# Side-chain replacements in a minibinder against S-ribosylhomocysteine lyase

A tyrosine on a β-strand marks this site on S-ribosylhomocysteine lyase from Bacillota. Other aromatic and aliphatic side chains line the strands, while the site's helices contribute charged residues.

Target sequence: MEKIPSFCKDHDNLQTGLYLSTVQQGVSTFDLRMKTPNGGDYVPPKALHTIEHIIATLLRNGPHKENIIYFGPMGCRTGFYLLTVALSFKQVLGELRRAFSLGAQAEEIPGSSKKECGNYLEHDLDGARKECAAYAAILSEVKADD

Starting minibinder, 73 residues: SKREDLLAVLEFLRRYFDENGGPDGAERFARYEQKFAERGLDPDHPDRIEAMPQAQMYEIIMELMDQAEAELQ

Structure prediction before any mutation:
């Protein structure tokens, strides 16, 4: 399959970072690669679920909320997909730097109550904070091409 | 255009189900194509897409994408 590589199949060639994988008529797909998946290094499921709640909430309430189409985890648990409309790479990088820095300091998990989340017992705030801090550090090294 | 944005989302979703939906991925994706169409987001009816406010279209997309993810977990 040449057009779009499998997001989870070519783990040996993946680096951590932020990657614009496709642009189709204004919709951009980004890979938020938090882990190199080799050797079993991945975001634990509970932490991943917690990161999703925290970061999705920050994006949907943030300055670019109207341009956020989808944010969700990769099946291989090495990162997230982000779909946007009408945002540049630099705008997305800045927004993700903001969101993951705030996630590293999160004191609660949005939408995690029994009434709000079917998997409310599948959370790990301390793990999520650690992973957000690690990815924020990775994002600080990403260069935005103008 | 709104129709082109919808096509991009559907292409992403097709790949998502292909990778994560197991042996039934294509059938599961087809059911989501139908869910989009039931909400007025059918690429074969561009007039309905164009009549929908952009904010409403993206809200439906966000809702159905979240539903698809929840189904695969």
């Amino acid at each position: 399959m040449e057009k779009i590589p499998s997001f989870c199949k070519d783990h040996d060639n993946l680096q951590t970072g932020l990657y614009l994988s496709t642009v189709q008529q204004g919709v951009s797909t980004f890979d938020l690669r938090m882990k190199t998946p080799n050797g079993g290094d991945y975001v634990p499921p509970k932490a991943l679920h917690t990161i999703e709640h925290i970061i999705a909430t920050l994006l949907r309430n943030g300055p670019h909320k109207e341009n956020i189409i989808y944010f969700g985890p990769m099946g291989c648990r090495t990162g997230f997909y982000l779909l946007t409309v009408a945002l540049s790479f630099k705008q997305v990088l800045g927004e993700l730097r903001r969101a993951f820095s705030l996630g590293a300091q999160a004191e609660e998990i949005p939408g995690s109550s029994k009434k709000e989340c079917g998997n409310y017992l599948e959370h790990d705030l301390d793990g999520a904070r650690k992973e957000c801090a690690a990815y924020a550090a990775i994002l600080s090294e990403v260069k935005a091409d103008d | 255009s709104k129709r082109e944005d919808l096509l991009a989302v559907l292409e992403f979703l097709r790949r998502y189900f292909d990778e994560n939906g197991g042996p039934d991925g294509a059938e599961r994706f087809a059911r989501y194509e139908q869910k989009f169409a039931e909400r007025g987001l059918d690429p074969d009816h561009p007039d309905r897409i164009e009549a929908m406010p952009q904010a409403q279209m993206y809200e439906i997309i966000m809702e159905l994408m979240d539903q698809a993810e929840a189904e695969l977990q």

All structures and binding outcomes here are computed predictions, and none comes from an assay.

At the start, binder helix 1 lays Phe12 against target Tyr70 and nearby strand residues. Binder helix 4 meets the same tyrosine with Met65 and also reaches target Arg60 and Ile69. Each mutant is made from and compared with the parent, the best design so far.

## 1. M65V

The M65V mutant probably binds less strongly than the starting design. Binder Met65, on helix 4, rests against target Tyr70, whereas the valine mutant has no reliable modelled placement. Valine is short, β-branched and a poor helix former, so lost reach or a less stable helix could be responsible. Methionine stays.

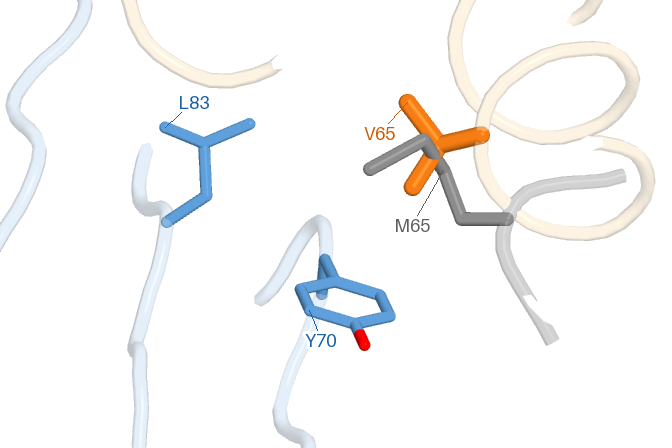
M65V near target Tyr70 and Leu83, with the old side chain gray, the new one orange and target residues blue. Here and below, any dashes link polar atoms that lie close in one sampled model; the description keeps to bonds found in a majority of the models.

## 2. R15W and M62L

Following R15W and M62L, the binder is predicted to bind more weakly. In the parent, Arg15 on helix 1 lies against target Ile4 and Phe7, and Met62 on helix 4 against target Arg60 and Ile69. The mutant cannot be placed with confidence, so contacts do not explain the loss or say which replacement matters. Both are dropped.

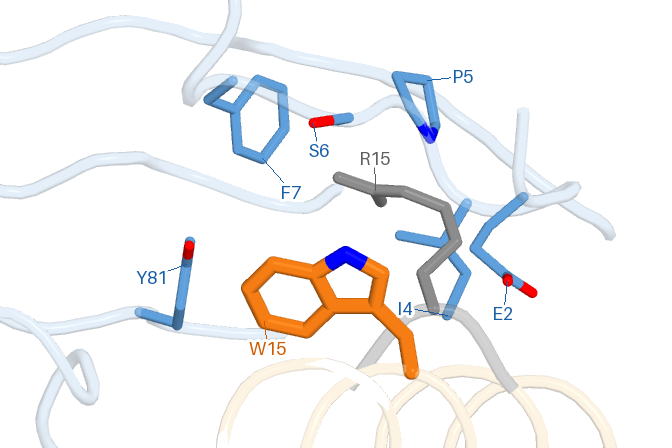
R15W with target Ile4, Pro5, Phe7 and Tyr81.

## 3. E11L and E19I

If E11L and E19I are tested together, they are expected to come out behind the parent. On binder helix 1, Glu11 only grazes target Gln24, and Glu19 touches target Cys8. Hydrophobic side chains may suit these lightly engaged positions poorly, but the mutant's geometry is too uncertain to check this. The parent stands.

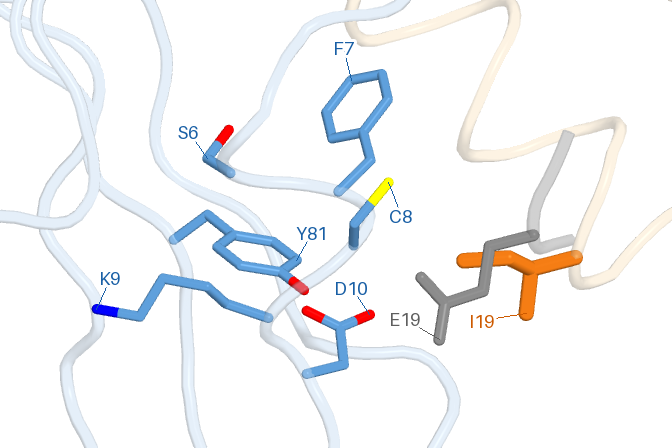
E19I with target Phe7, Cys8, Lys9 and Tyr81.

## 4. E4K and D5I

In this model, E4K with D5I appears to leave the binder far better at binding the target. Both sit early in helix 1. Binder Glu4 leans on target Gln25, which Lys4 only brushes, although binder Ala8 now reaches it. Binder Asp5 lies against target Val27, while Ile5 meets target Val85.

Exchanging a carboxylate for a hydrocarbon beside these valines plausibly avoids the cost of stripping water from a charge, though neither replacement is tested alone. This mutant becomes the parent.

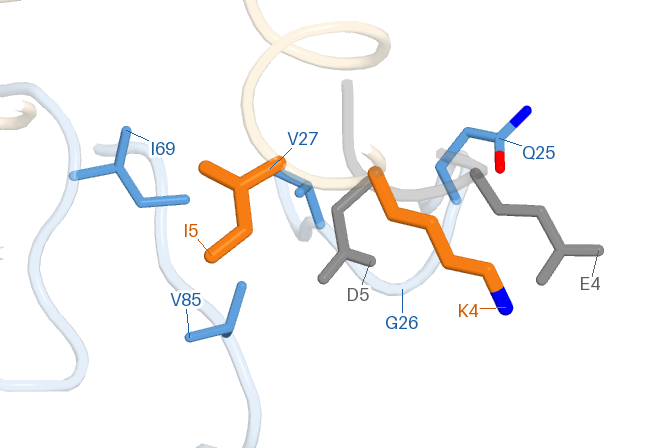
D5I and E4K with target Gln25, Val27 and Val85.

## 5. A8S

The A8S mutant is predicted to bind less strongly. Binder Ala8, on helix 1, fits against target Gln25 and Val27. Serine keeps the valine contact and hydrogen-bonds to the backbone of target Gln24. That bond may not repay the burial of a hydroxyl and serine's lower helix propensity. Alanine stays.

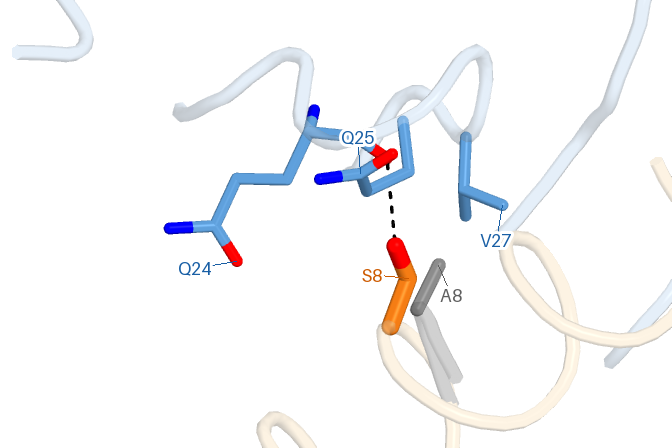
A8S with target Gln24, Gln25 and Val27.

## 6. Q54R and M65W

Following Q54R and M65W, both on helix 4, computed binding is far weaker. In the parent, Gln54 hydrogen-bonds to the backbone of target Glu66, and Met65 touches target Tyr70. No trustworthy arrangement emerges for the mutant, so a lost bond or crowding by the larger side chains remains conjecture. Neither replacement is kept.

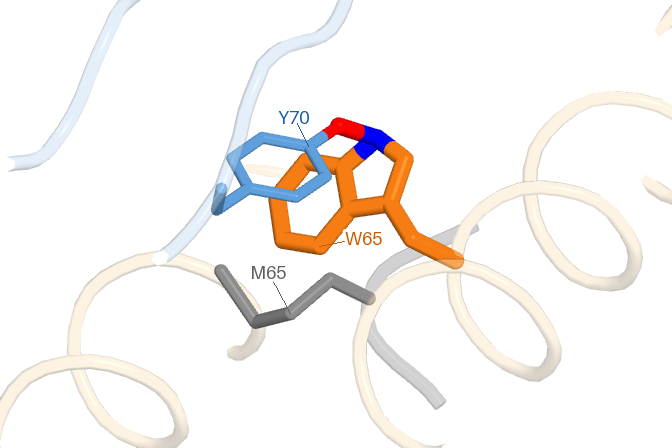
M65W beside target Tyr70.

## 7. Y58F

If Y58F is tested, the prediction is that it comes out far ahead of the parent. Binder Tyr58, on helix 4, contacts target Glu66, Ile68 and Ile69. Phenylalanine keeps both isoleucines and trades the glutamate for target Val85. Elsewhere, binder Met62 gains target Ile69, and binder Ala8 loses target Gln25.

Only a hydroxyl is removed, which suggests that this aliphatic patch prefers a wholly nonpolar ring. Y58F joins E4K and D5I in the parent.

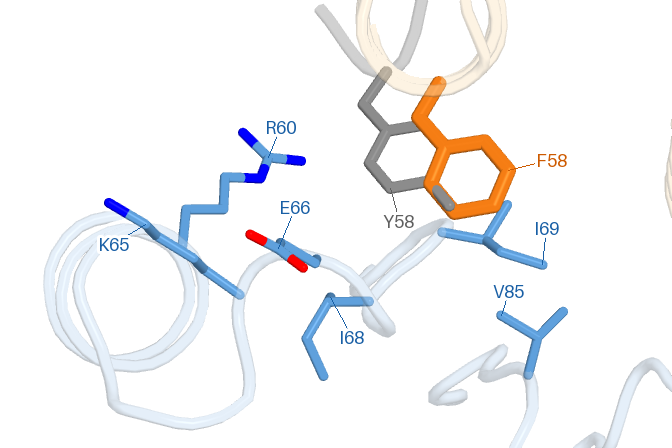
Y58F with target Glu66, Ile68, Ile69 and Val85.

## 8. M65W

In this model, M65W alone appears to leave the binder far worse at binding. Binder Trp65 keeps methionine's contact with target Tyr70 and adds target Leu83, but the binder shifts, bringing its Val9 onto target Ile69. The indole is probably too bulky for the parent's fit, and the added contacts do not compensate. The parent is unchanged.

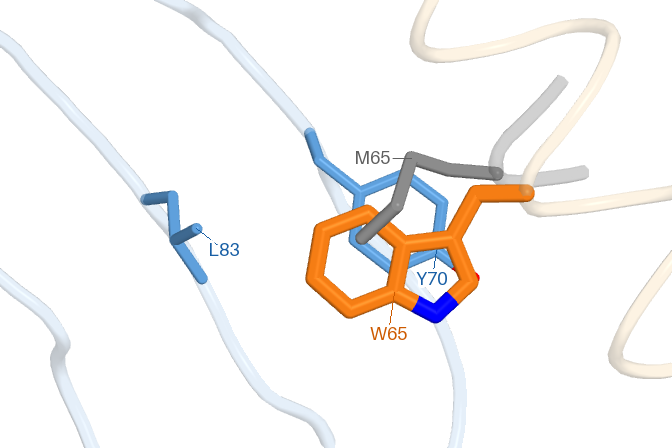
M65W with target Tyr70 and Leu83.

## 9. F12M and D66F

The mutant with F12M and D66F is expected to bind much less strongly. Binder Phe12 nestles among target Thr29, Tyr70, Tyr81 and Leu83, of which methionine retains only Tyr70 and Leu83. On helix 4, binder Asp66 sits near the like charge of target Glu52, while Phe66 lies against target Glu52, Ala56 and Tyr70.

Binder Phe58 also loses target Ile68, and binder Met62 loses target Ile69. Packing seems to suffer on both helices, and either replacement could be responsible. Both are discarded.

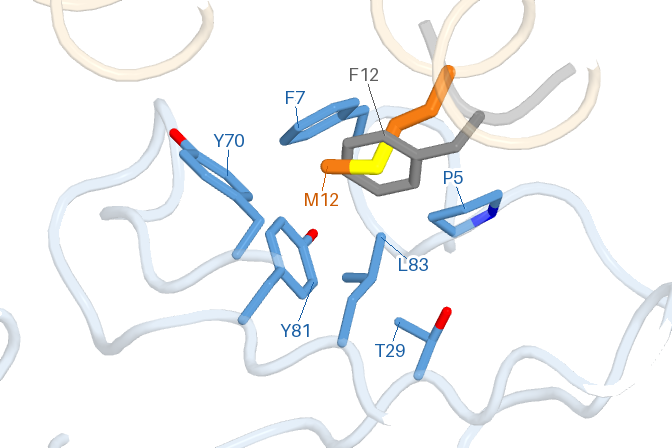
F12M with target Thr29, Tyr70, Tyr81 and Leu83.

## 10. F12W and F58Y

Following F12W and F58Y, the binder is predicted to hold the target far more weakly. Binder Trp12 touches the same residues as Phe12, so any cost of its size is not evident from contacts. Binder Tyr58 keeps target Ile69 but exchanges Ile68 and Val85 for Glu66. The restored hydroxyl probably contributes, given mutant 7. Both phenylalanines stay.

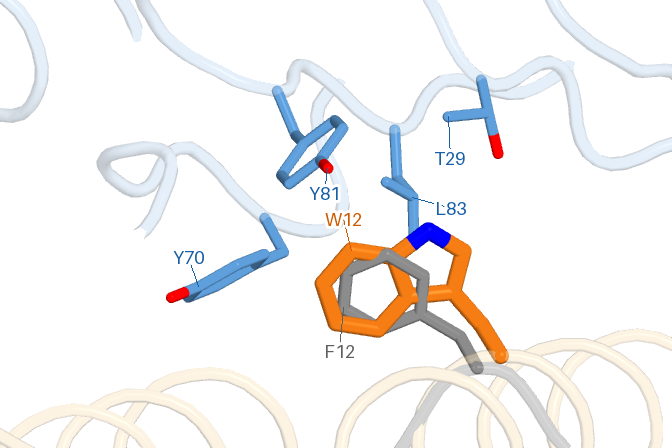
F12W with target Thr29, Tyr70, Tyr81 and Leu83.

## 11. I61M

If I61M is tested, it is expected to finish level with the parent. Either side chain at this helix 4 position touches target Ile69, which gains a contact with binder Val9 and loses one with binder Met62. The two nonpolar residues seem interchangeable here, and Ile61 is retained.

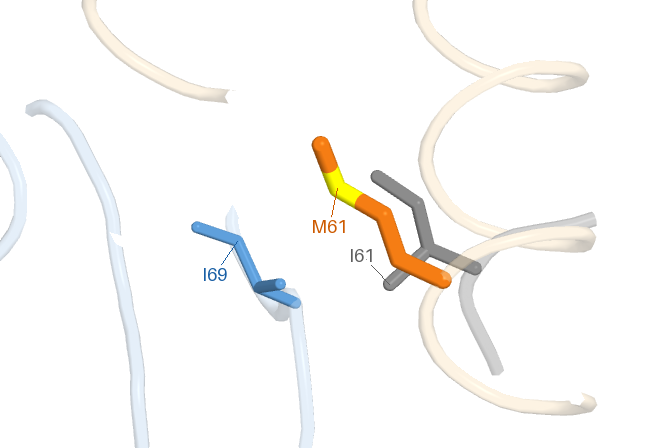
I61M beside target Ile69.

## 12. R15T

In this model, R15T appears to leave binding no better or worse. In the current parent, Arg15 only skims target Thr22 and Gln24, and threonine makes no lasting contact. There is apparently little to lose at this helix 1 position. The parent stands.

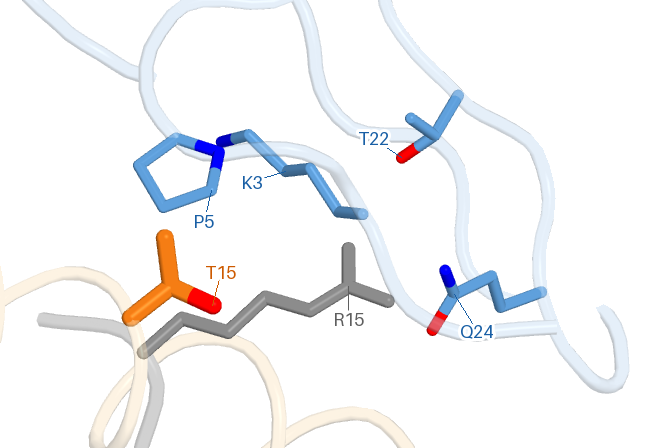
R15T with target Lys3, Pro5, Thr22 and Gln24.

## 13. S1G and M65L

The mutant with S1G and M65L is predicted to bind about as strongly as the parent. Binder residue 1, in a terminal loop, has no steady partner in either form. Binder Leu65 rests on target Tyr70 as methionine does, suggesting that a medium-sized aliphatic side chain suffices. Neither replacement is carried forward.

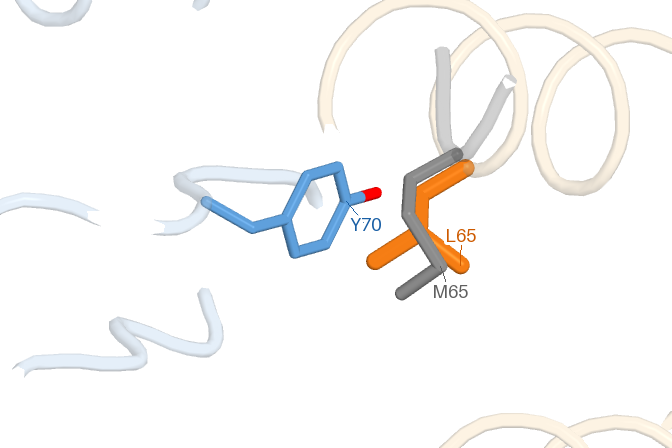
M65L beside target Tyr70.

## 14. E19D and F58Y

Following E19D and F58Y, modelled binding is weaker. Binder Glu19 just reaches target Tyr81, and the shorter aspartate has no stable contact. Binder Tyr58 keeps target Ile68 and Ile69 but loses Val85. This again fits a patch that disfavors the hydroxyl, although E19D may share the cost. Both are dropped.

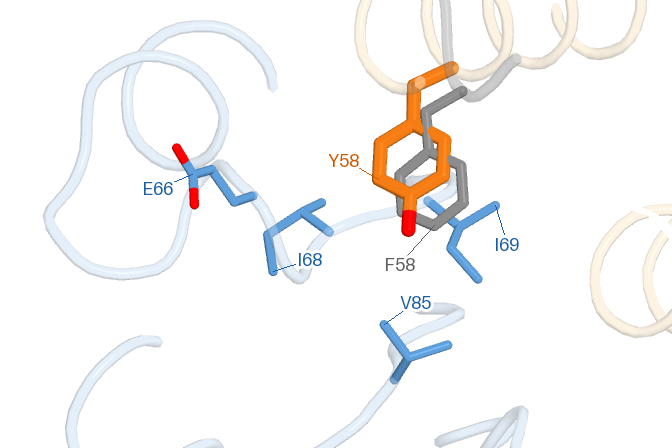
F58Y with target Glu66, Ile68, Ile69 and Val85.

## 15. M65R

If M65R is tested, it is predicted to fall behind the parent. Binder Arg65 still touches target Tyr70, and adds a salt bridge to target Glu52 and a hydrogen bond to the backbone of target Phe71. The binder moves, so that its Leu13 meets target Tyr70, its Tyr16 bonds to the backbone of target Pro73, and its Glu19 touches target Phe7.

These gains may not offset placing a charge where a nonpolar side chain fits, or the displacement itself. Methionine stays.

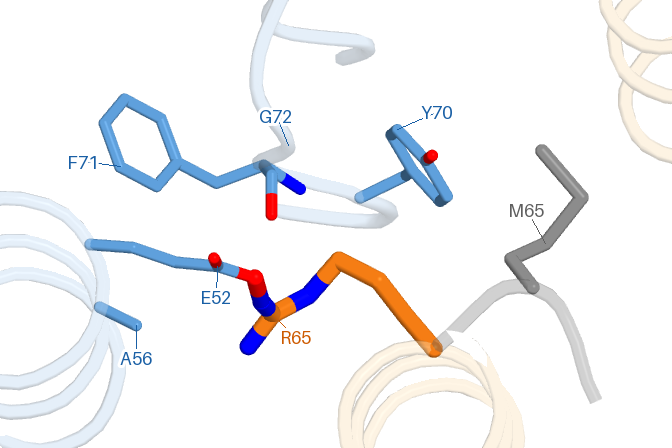
M65R with target Glu52, Tyr70 and Phe71.

## 16. R15K

In this model, R15K appears to make no real difference to binding. Binder Lys15 touches target Met1 in place of arginine's glancing contacts with target Thr22 and Gln24. Together with R15T, this suggests a position that contributes little in this parent. Arg15 is retained.

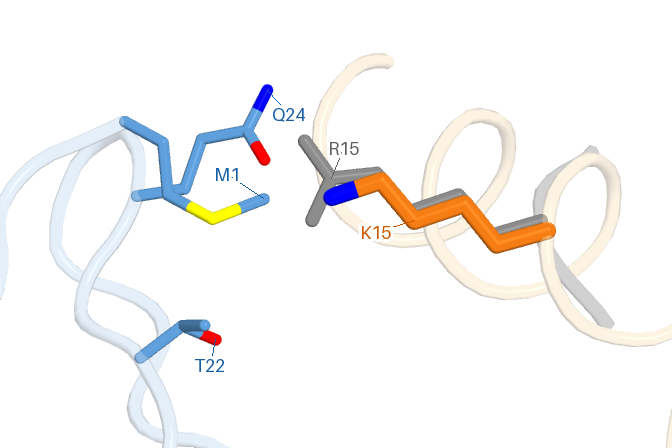
R15K with target Met1, Thr22 and Gln24.

## 17. F12R

The F12R mutant is predicted to bind far less strongly. Binder Arg12 keeps target Tyr81 but loses the phenyl ring's contacts with target Thr29, Tyr70 and Leu83. This replacement isolates position 12, where a flexible, charged side chain seems a poor filling for a largely nonpolar pocket. Phe12 stays.

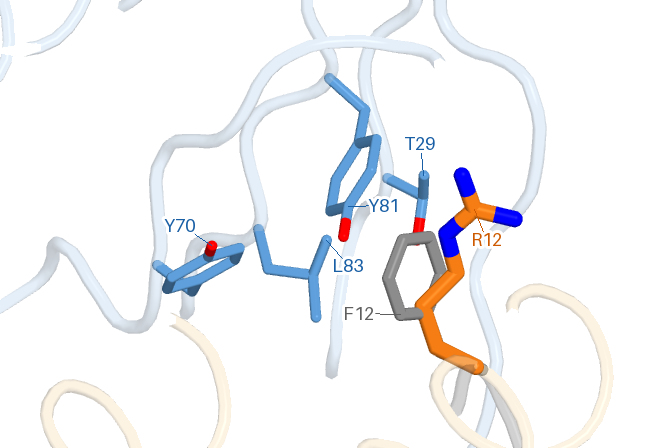
F12R with target Thr29, Tyr70, Tyr81 and Leu83.

## 18. M62R and E69N

Following M62R and E69N, both on helix 4, the binder is predicted to bind more strongly. Binder Met62 lies against target Arg60, Ile68 and Ile69. Arg62 hydrogen-bonds to the backbones of both isoleucines and stays against target Arg60 despite their shared charge. Binder Asn69 keeps glutamate's contact with target Pro73 while removing a negative charge near target Glu52. Binder Phe12 loses target Tyr70.

The backbone bonds, relief of repulsion at Glu52, or both could explain the gain. This mutant becomes the parent.

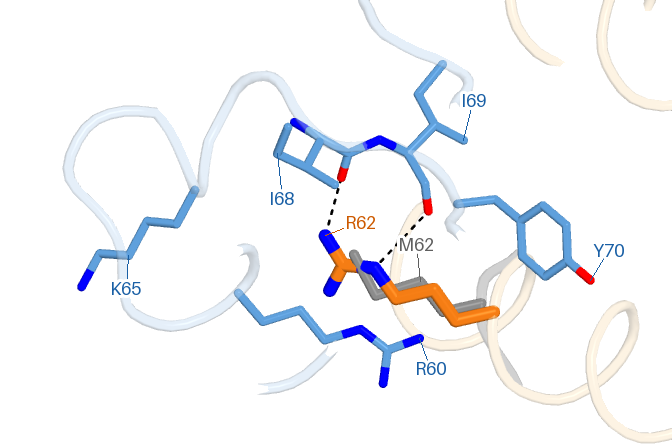
M62R with target Arg60, Ile68 and Ile69.

## 19. R62D and D66K

If R62D and D66K are tested together, they are expected to come out level with the parent. Binder Asp62 gives up arginine's backbone bonds for a salt bridge with target Arg60. Binder Lys66 removes aspartate's like-charge pairing with target Glu52 but creates another with target Arg60. Gains and losses may cancel, and the parent is kept.

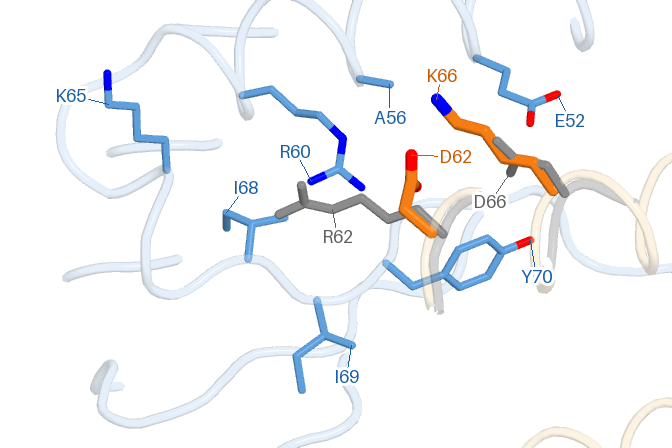
R62D and D66K with target Glu52, Arg60, Ile68 and Ile69.

## The resulting design

Mutant 18 ranks best overall, with predicted binding far better than that of the start. It carries E4K, D5I, Y58F, M62R and E69N.

Final sequence: SKRKILLAVLEFLRRYFDENGGPDGAERFARYEQKFAERGLDPDHPDRIEAMPQAQMFEIIRELMDQANAELQ

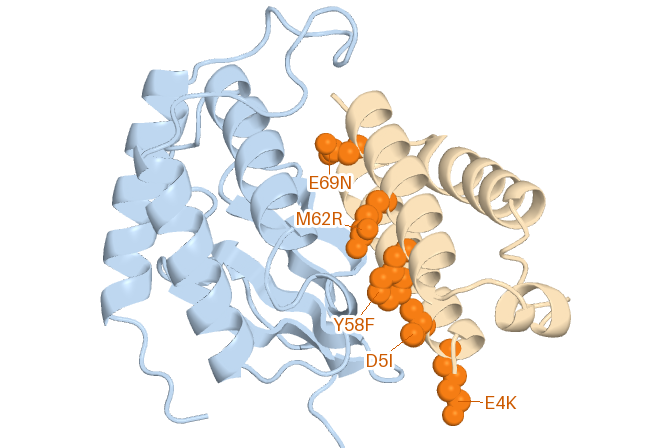
The final complex, with the target pale blue, the binder pale orange and side chains that differ from the start as orange spheres.

## What this target wants from a binder

The predictions favor closely fitted nonpolar side chains against the target's strands. On binder helix 1, that means phenylalanine at 12 against target Thr29, Tyr81 and Leu83, and alanine at 8 beside target Val27. Binder Ile5, against target Val27 and Val85, is favored as a pair with Lys4. On helix 4, they favor phenylalanine at 58 against target Ile68 and Ile69, isoleucine or methionine at 61, and methionine or leucine at 65 on target Tyr70.

Toward the target's charged helices, polar residues fare well. Binder Arg62, bonded to the target backbone, is favored together with neutral Asn69, and Asp62 with Lys66 does about as well. Binder position 15 accepts arginine, lysine or threonine.

The predictions argue against a hydroxyl at binder position 8 or 58, arginine at 12, and valine, tryptophan or arginine at 65. Methionine and tryptophan at 12 are also suspect, though each appears only alongside another replacement. Extra contacts that come with a shifted binder, as at position 65, bring no predicted benefit.